Client: Which surface of the target does this nanobody cover? The target is the DUF3253 domain-containing protein from Pseudomonadota, possibly one domain of it, with this sequence: MIDSDPIDRISAAIMDYLAIRPQAADSLEGIHHWWINWAGQEAPLEMTQLALESLAAKGQLQVRLLAGREIWSRAPAKQG
The starting nanobody, numbered straight along the chain as shown, is: EVQLVESGGGLVQAGGSLRLSCVASGIIISNKMIAWYRQPPGNERDWVATIYRGRTYYADSVKGRFTVSRDNAKNTLYLQMNSLEPEDTATYYCWDNYRDIWGQGTLVTVSS

The two are predicted to dock like this:
Amino acid sequence: MIDSDPIDRISAAIMDYLAIRPQAADSLEGIHHWWINWAGQEAPLEMTQLALESLAAKGQLQVRLLAGREIWSRAPAKQG
Amino acid sequence: EVQLVESGGGLVQAGGSLRLSCVASGIIISNKMIAWYRQPPGNERDWVATIYRGRTYYADSVKGRFTVSRDNAKNTLYLQMNSLEPEDTATYYCWDNYRDIWGQGTLVTVSS
Repeated sequence: MIDSDPIDRISAAIMDYLAIRPQAADSLEGIHHWWINWAGQEAPLEMTQLALESLAAKGQLQVRLLAGREIWSRAPAKQG
Repeated sequence: EVQLVESGGGLVQAGGSLRLSCVASGIIISNKMIAWYRQPPGNERDWVATIYRGRTYYADSVKGRFTVSRDNAKNTLYLQMNSLEPEDTATYYCWDNYRDIWGQGTLVTVSS
């Protein structure tokens, strides 16, 4: 992809992690630091937030509030 | 009990507009991720648009034609649909990402 959006690259990394560990769940900070291999080019935390929101907006992730914190995980299968 | 109830569907000619409503009860939607999906006849549900906090998200097929918005005082999500095409014919659902809850749907039929 010649002009890939940084948000798209981060989104792909998150979904790759979940493909291996489908039960994983964590906060923004946990996902940013532990799910993504930055290879020395760590993006701002806000970029990870936007990627998480984009994935959840499309129904790929679920966001739940636990004690006022957002916890992100794989979305459940949709019912017809 | 948490419920989402869609309304505003109907028959409209191509090029026309409709505004759909999704009224929520049992939850406060102002800080929830709430989305519109649609299911064309004989097909799977497709994502349409989502609102979360101060950001809105749209499928490429509806960008520039549809606008999602929220009235927090009425606990209601809206979908303004402009420049409707026959391909927009579907049952439209609202969805609460937080609780994984769907409404019953409202049918939109776009005639040529």

Consultant: It covers a helix end, the neighboring strands and a loop near the target's C-terminus. The helix offers Glu53 beside small, greasy Ala56 and Ala57. The strands offer Gln62, Val63, Arg64 and Leu65, with Glu70 close by, and the loops add Gly59, Pro76 and Lys78. The binder meets the glutamates with Arg53, Arg55, Tyr52 and Tyr57, the alanines with Met33, Trp47 and Thr50, and the strand with Asn97 and Tyr98. All of this is computed: the structures are models, and every verdict on binding comes from a predicted interface score, not from an experiment.

Client: The first step is I28T. What does Ile28 do in the starting design?

Consultant: It sits in CDR1 and has no steady contact with the target. With threonine there, computed binding stays level, so the starting design remains the running best. Thr28 touches nothing on the target either. Tyr98 loses its packing on target Leu65 in this model, but the score hardly registers it. A position facing away from the target probably has little direct say.

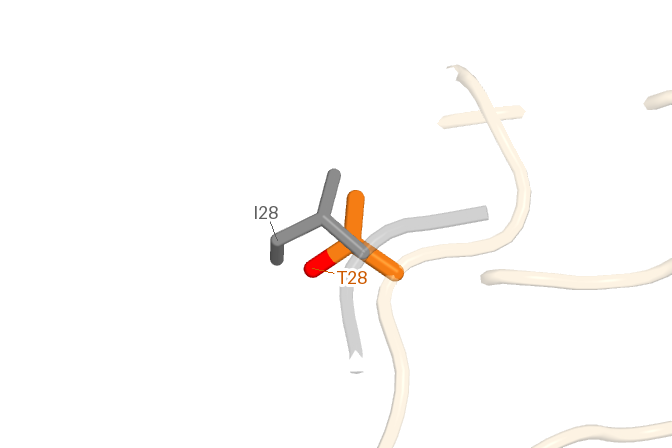
I28T, with the old side chain in gray and the new one in orange; no target residue, which would be blue, is close enough to be drawn. Throughout, dashed lines are the polar contacts of just the one model drawn; the text goes by what most predictions agree on, which may be fewer bonds.

Client: Next is Y57M, in CDR2. What is at stake there?

Consultant: Tyr57 hydrogen-bonds to target Glu53 and packs against Glu53, Ser54 and Ala57. The methionine version is inferior by the score, and the change is dropped. The model doesn't settle on a reliable placement for Met57, so no new contacts can be read. Methionine is greasy but has no hydroxyl, so it probably cannot replace the bond to Glu53.

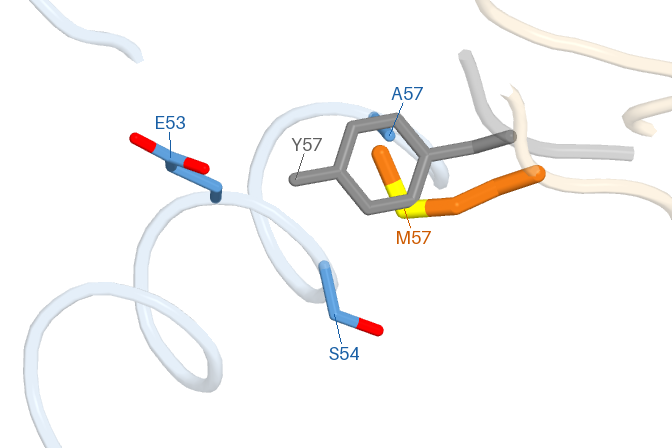
Y57M beside target residues Glu53, Ser54 and Ala57.

Client: Then Y98N, in CDR3. That swaps a large aromatic for a small polar residue. What does Tyr98 touch?

Consultant: It packs across target Val63, Arg64 and Leu65. The change is computed to be favorable, and the design with Asn98 becomes the running best. The packing is gone, and in its place the backbone of Asn98 hydrogen-bonds to target Gln62. A smaller residue may let the loop sit closer to the strand, though that is only an inference.

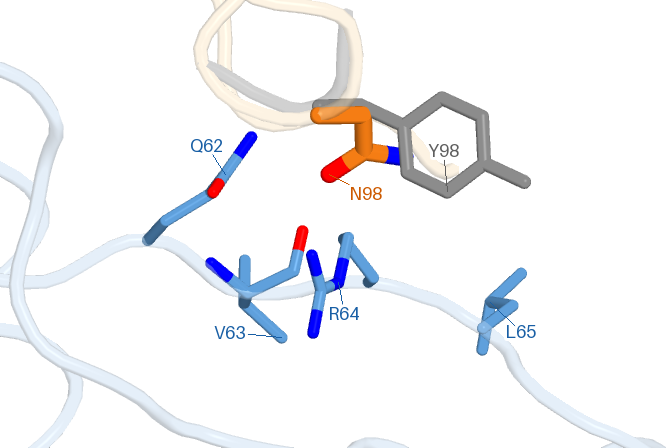
Y98N beside target residues Gln62, Val63, Arg64 and Leu65.

Client: The following step makes two changes at once, N31Q and Y57G. What do the old residues do?

Consultant: Asn31, in CDR1, only grazes target Leu65. Tyr57 holds its hydrogen bond to Glu53 and packs on Glu53 and Ala57. Predicted affinity falls sharply for the pair, and neither change is kept. Neither new residue is placed with confidence. Glycine has no side chain to reach Glu53, which probably hurts, but the step cannot separate that from any effect of Gln31.

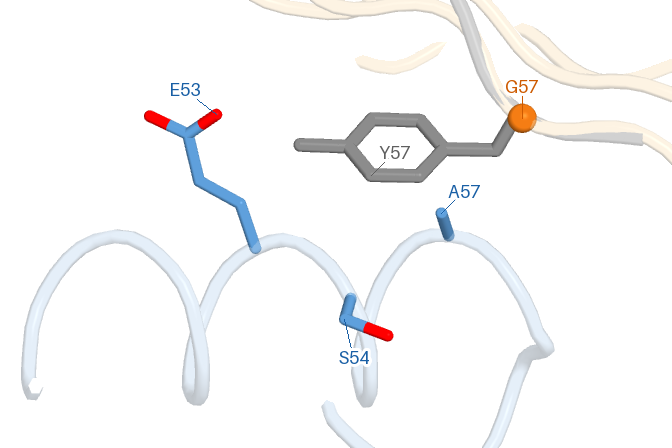
Y57G, laid onto the earlier design's pose, beside target residues Glu53, Ser54 and Ala57.

Client: I34M is next. Does Ile34 meet the target?

Consultant: No, this CDR1 residue makes no steady contact. By the score, the methionine version is on a par with the running best, which therefore stands. Met34 doesn't reach the target either. Both side chains are greasy and of similar size, so a small effect is unsurprising.

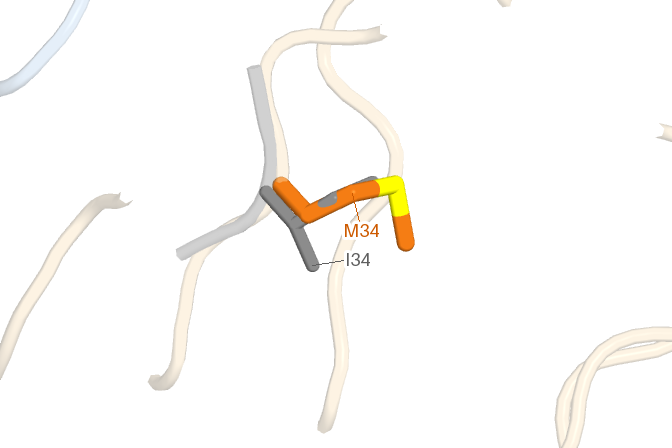
I34M, with no target residue close enough to be drawn.

Client: What about M33E, one position earlier?

Consultant: Met33 does face the target, packing on Ala56, Ala57 and Val63. Glutamate is computed to be strongly unfavorable here, and methionine stays. The model gives Glu33 no dependable position. A negative charge probably fits poorly in a greasy pocket that also has the target's own Glu53 nearby.

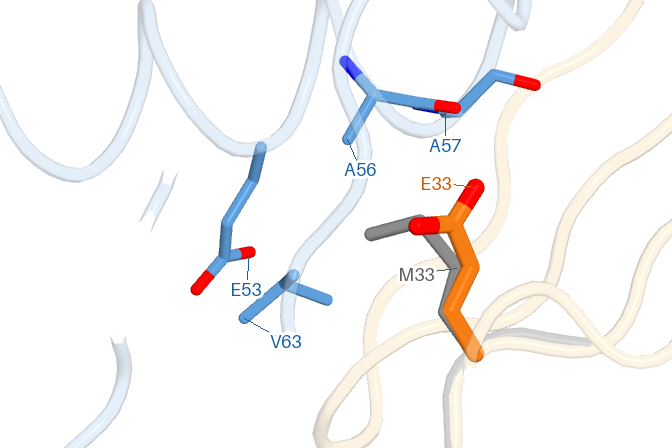
M33E, laid onto the earlier design's pose, beside target residues Glu53, Ala56, Ala57 and Val63.

Client: Another double change: Y52H in CDR2 with N98I in CDR3. What do those two hold?

Consultant: Tyr52 packs on target Glu53 and hydrogen-bonds to Glu70, while Asn98 uses its backbone to bond with Gln62. Together the changes send computed binding far down, so both are discarded. Neither His52 nor Ile98 is confidently placed. Two contact sites are disturbed at once, and this step alone cannot say which matters more.

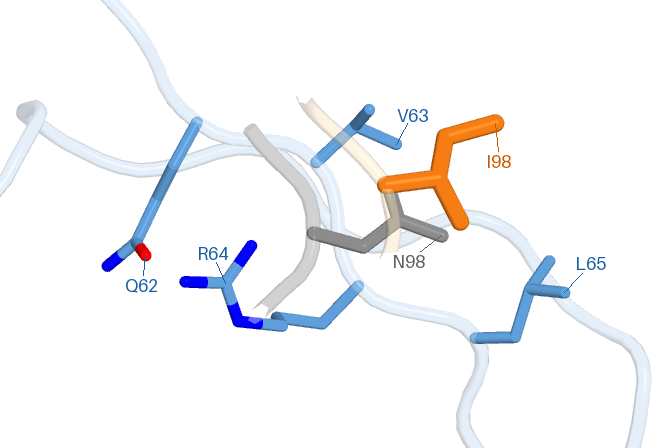
N98I beside target residues Gln62, Val63, Arg64 and Leu65.

Client: K32I returns to CDR1. Does Lys32 touch the target?

Consultant: Not steadily. Even so, the isoleucine version is far superior by the score and becomes the running best, now carrying Ile32 and Asn98. Ile32 makes no steady contact either, so the contacts don't explain the gain. The change removes a positive charge and adds a greasy side chain, but how that helps is left open.

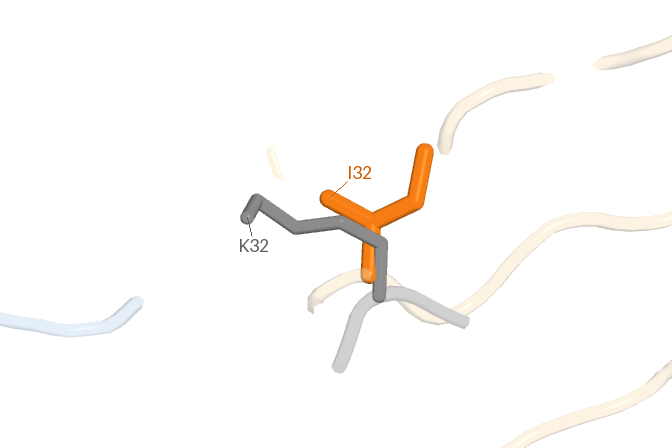
K32I, with no target residue close enough to be drawn.

Client: Now T50V, in CDR2. These two residues are nearly the same size. What does Thr50 do?

Consultant: Its side chain hydrogen-bonds to the backbone of target Ala57, and it packs on Ala57 as well. Predicted affinity drops steeply with valine, and the running best keeps Thr50. Val50 still packs on Ala57, but the hydrogen bond is gone. Tyr52 gains packing on Glu70 and Trp72, while Tyr37 and Trp102 lose theirs on Lys78. Since valine matches threonine in size but lacks its hydroxyl, the missing bond is the likeliest cause.

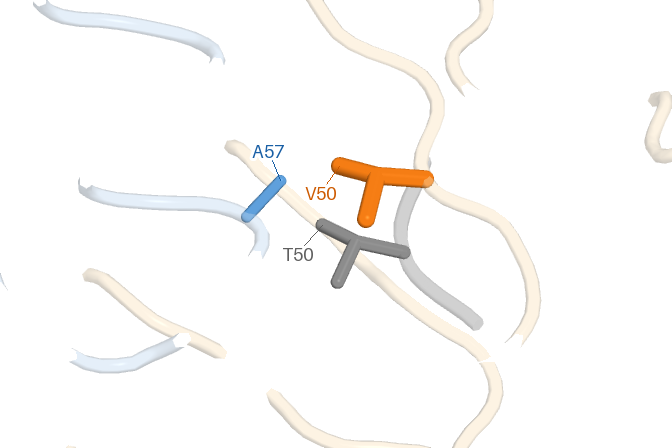
T50V beside target residue Ala57.

Client: D100Y is next, in CDR3. What does Asp100 contribute?

Consultant: It packs on target Pro76. Tyrosine turns out to be computed as highly unfavorable, so Asp100 remains. Tyr100 still packs on Pro76, and Asn97 even picks up a bond to the backbone of Ala56. Against that, Trp95 loses its packing on Gly59 and Lys78, and Tyr37 loses Lys78. The bulkier ring may be pushing its neighbors off the loop.

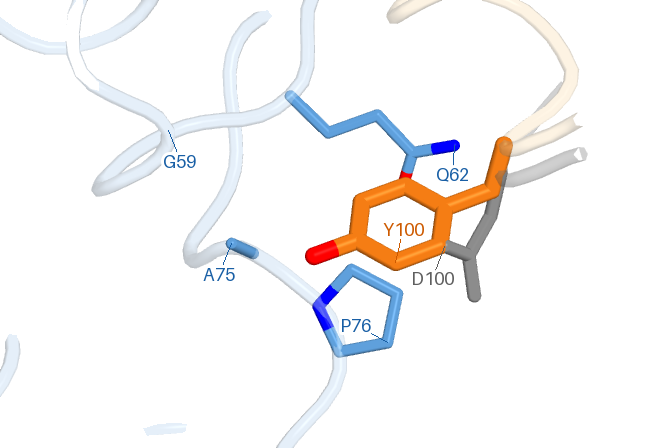
D100Y beside target residues Gly59, Gln62, Ala75 and Pro76.

Client: The next step is Y52K, by itself. Lysine would bring a positive charge near two glutamates. What would it replace?

Consultant: It replaces the packing on Glu53 and the hydrogen bond to Glu70. Computed binding goes down by a wide margin, and Tyr52 is retained. No trustworthy placement emerges for Lys52. Opposite charge alone apparently doesn't make up for the lost aromatic ring.

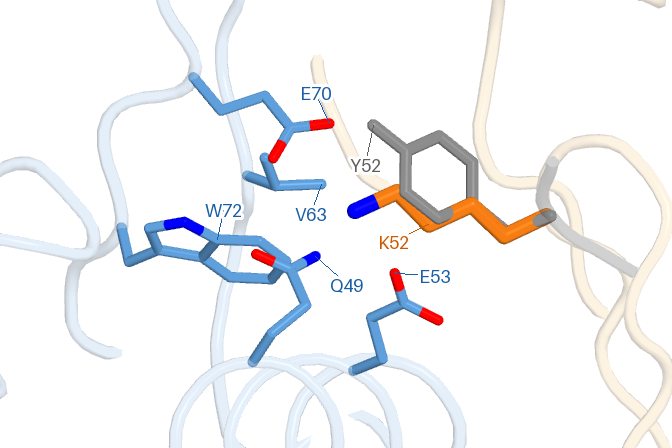
Y52K, laid onto the earlier design's pose, beside target residues Gln49, Glu53, Val63, Glu70 and Trp72.

Client: Y57R raises the same question at another position. What does the tyrosine hold in the running best?

Consultant: The same as at the start: a hydrogen bond to Glu53, and packing on Glu53, Ser54 and Ala57. Arginine is far inferior by the score, and the change is not carried forward. Arg57 isn't confidently placed. Here too, a positive charge near Glu53 seems a poor substitute for a tyrosine that both packs and bonds.

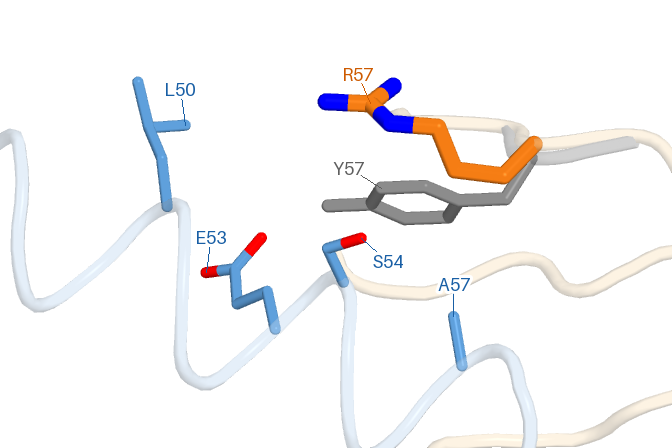
Y57R, laid onto the earlier design's pose, beside target residues Leu50, Glu53, Ser54 and Ala57.

Client: Y52H comes back, this time with N98W. What does Asn98 hold now?

Consultant: Its backbone bonds to Gln62, and its side chain now bonds to the backbone of target Val63. Tyr52 is as before, on Glu53 and Glu70. For this pair, predicted affinity again falls a long way, and the running best is unchanged. His52 keeps the bond to Glu70 but not the packing on Glu53. Trp98 keeps the backbone bond and packs on Arg64 and Leu65, but loses the side-chain bond. Each change costs a contact, and their shares cannot be separated.

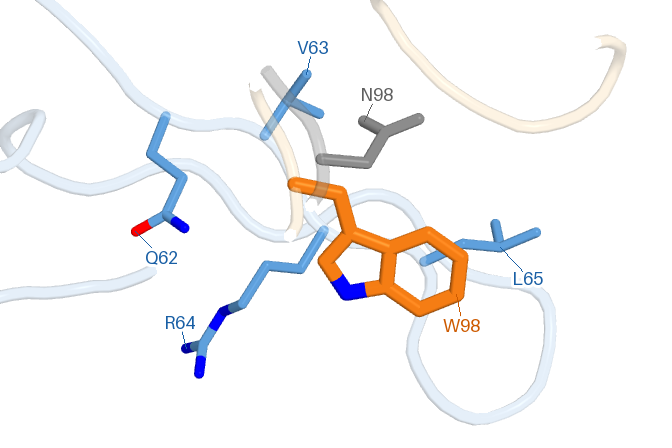
N98W beside target residues Gln62, Val63, Arg64 and Leu65.

Client: Then N97I, next door in CDR3. What does Asn97 do?

Consultant: A great deal. Its side chain bonds to the backbone of target Leu61 and Val63, its own backbone bonds to Gln62, and it packs on Gln62. Isoleucine is computed to be far less favorable, so Asn97 stays. Ile97 has no reliable placement. Its side chain cannot hydrogen-bond, which probably forfeits the grip on the strand.

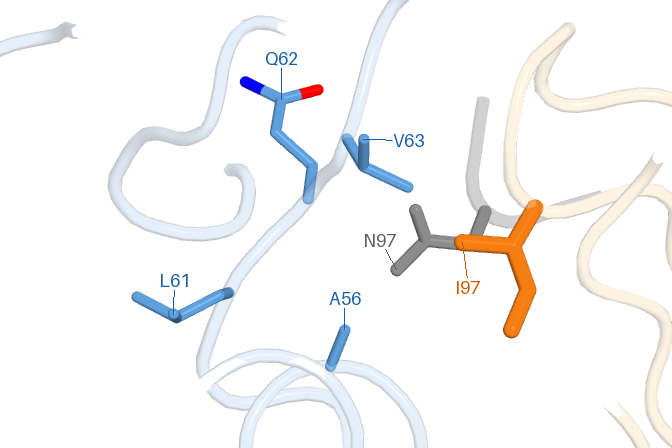
N97I beside target residues Ala56, Leu61, Gln62 and Val63.

Client: The next step pairs I28T with T50S. What do the old residues touch?

Consultant: Ile28 still touches nothing on the target, and Thr50 has its bond and packing at Ala57. Computed binding goes up, and both changes enter the running best. Ser50 keeps both contacts with Ala57, Tyr52 adds packing on Val63, and the Asn98 side chain shifts its bond from the backbone of Val63 to that of Leu65. I28T alone was neutral in the starting design, which points toward T50S, but T50S was never tried alone.

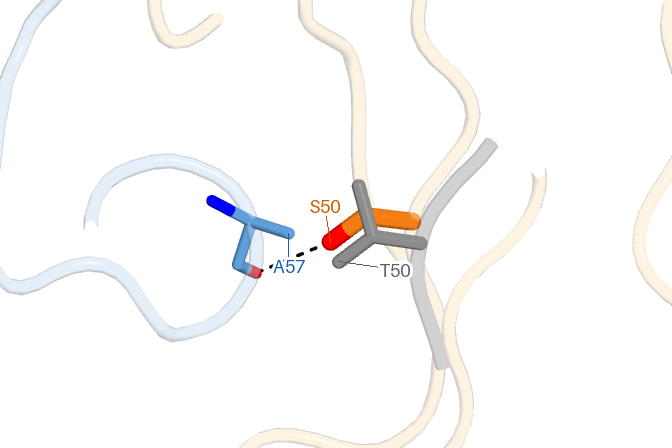
T50S beside target residue Ala57.

Client: N98L puts a greasy residue at a familiar position. What would be given up?

Consultant: The side-chain bond to the backbone of Leu65, while the backbone bond to Gln62 might survive any side chain. The leucine version is much inferior by the score, and Asn98 is kept. Leu98 does retain the backbone bond and packs on Arg64, but neighboring Asn97 loses its backbone bond and packing at Gln62. A side chain that cannot hydrogen-bond seems poorly suited here.

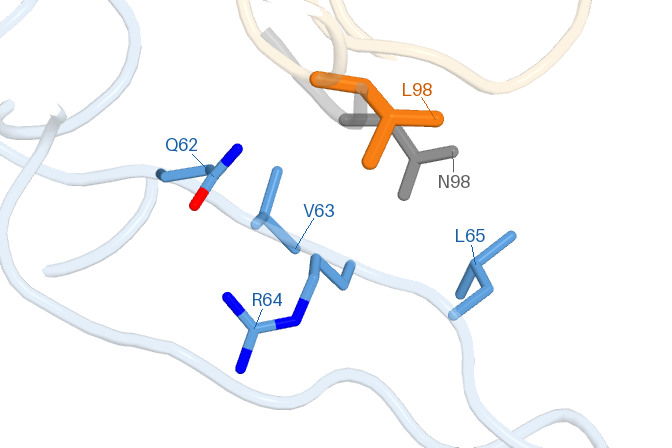
N98L beside target residues Gln62, Val63, Arg64 and Leu65.

Client: And W95Y, in CDR3? What does the tryptophan cover?

Consultant: It packs on target Gly59 and Lys78. Tyrosine leaves predicted affinity essentially where it was, so the running best keeps Trp95. Tyr95 packs on Lys78 and adds a hydrogen bond to it, but the contact with Gly59 goes, as does Tyr52's packing on Val63. The gains and losses may roughly cancel.

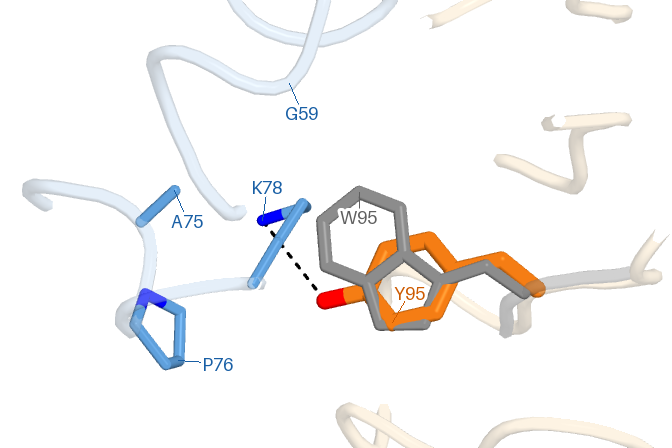
W95Y beside target residues Gly59, Ala75, Pro76 and Lys78.

Client: Which design is the overall best, and how does it compare with the start?

Consultant: It is the one carrying I28T, K32I, T50S and Y98N, computed to be far superior to the starting design, with a confidently modelled interface. Its sequence is: EVQLVESGGGLVQAGGSLRLSCVASGITISNIMIAWYRQPPGNERDWVASIYRGRTYYADSVKGRFTVSRDNAKNTLYLQMNSLEPEDTATYYCWDNNRDIWGQGTLVTVSS

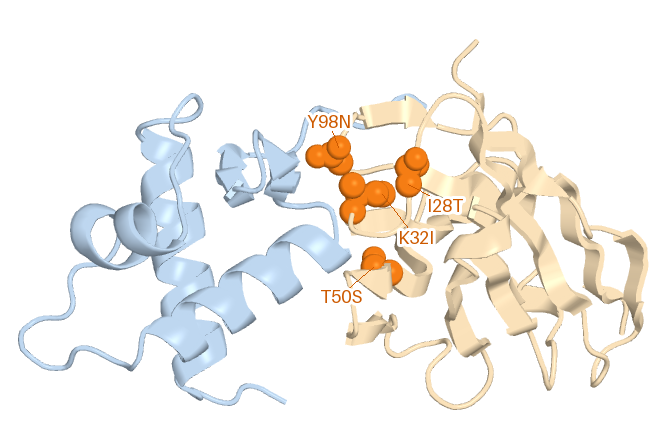
The whole final complex, with the target in pale blue, the binder in pale orange and the side chains that differ from the start as orange spheres.

Client: What does this target want from a binder?

Consultant: The predictions favor tyrosine at 52 and 57, facing Glu53 and Glu70. Every replacement tried at 57 scores worse, though glycine came with a second change. At 52, lysine fails alone and histidine fails only in pairs. Arg53 and Arg55 form salt bridges with Glu70 and Glu53, but neither was varied.

Against Ala57, position 50 wants a small side chain with a hydroxyl: threonine or serine, not valine. Met33 suits the greasy patch beside it, where glutamate does badly. Along the strand, asparagine is favored at both 97 and 98. Isoleucine fails at 97, and at 98 leucine fails alone, while isoleucine and tryptophan fail alongside Y52H. Near the loop, Asp100 is preferred to a bulky tyrosine, whereas position 95 accepts either tryptophan or tyrosine.

Away from the contacts, 28 and 34 look tolerant, yet K32I brings a large predicted gain that the contacts leave unexplained. So the predictions favor keeping the polar bonds to the strand and helix end, avoiding greasy swaps where a side chain makes such a bond, and not relying on positive charge alone to replace a tyrosine near the glutamates.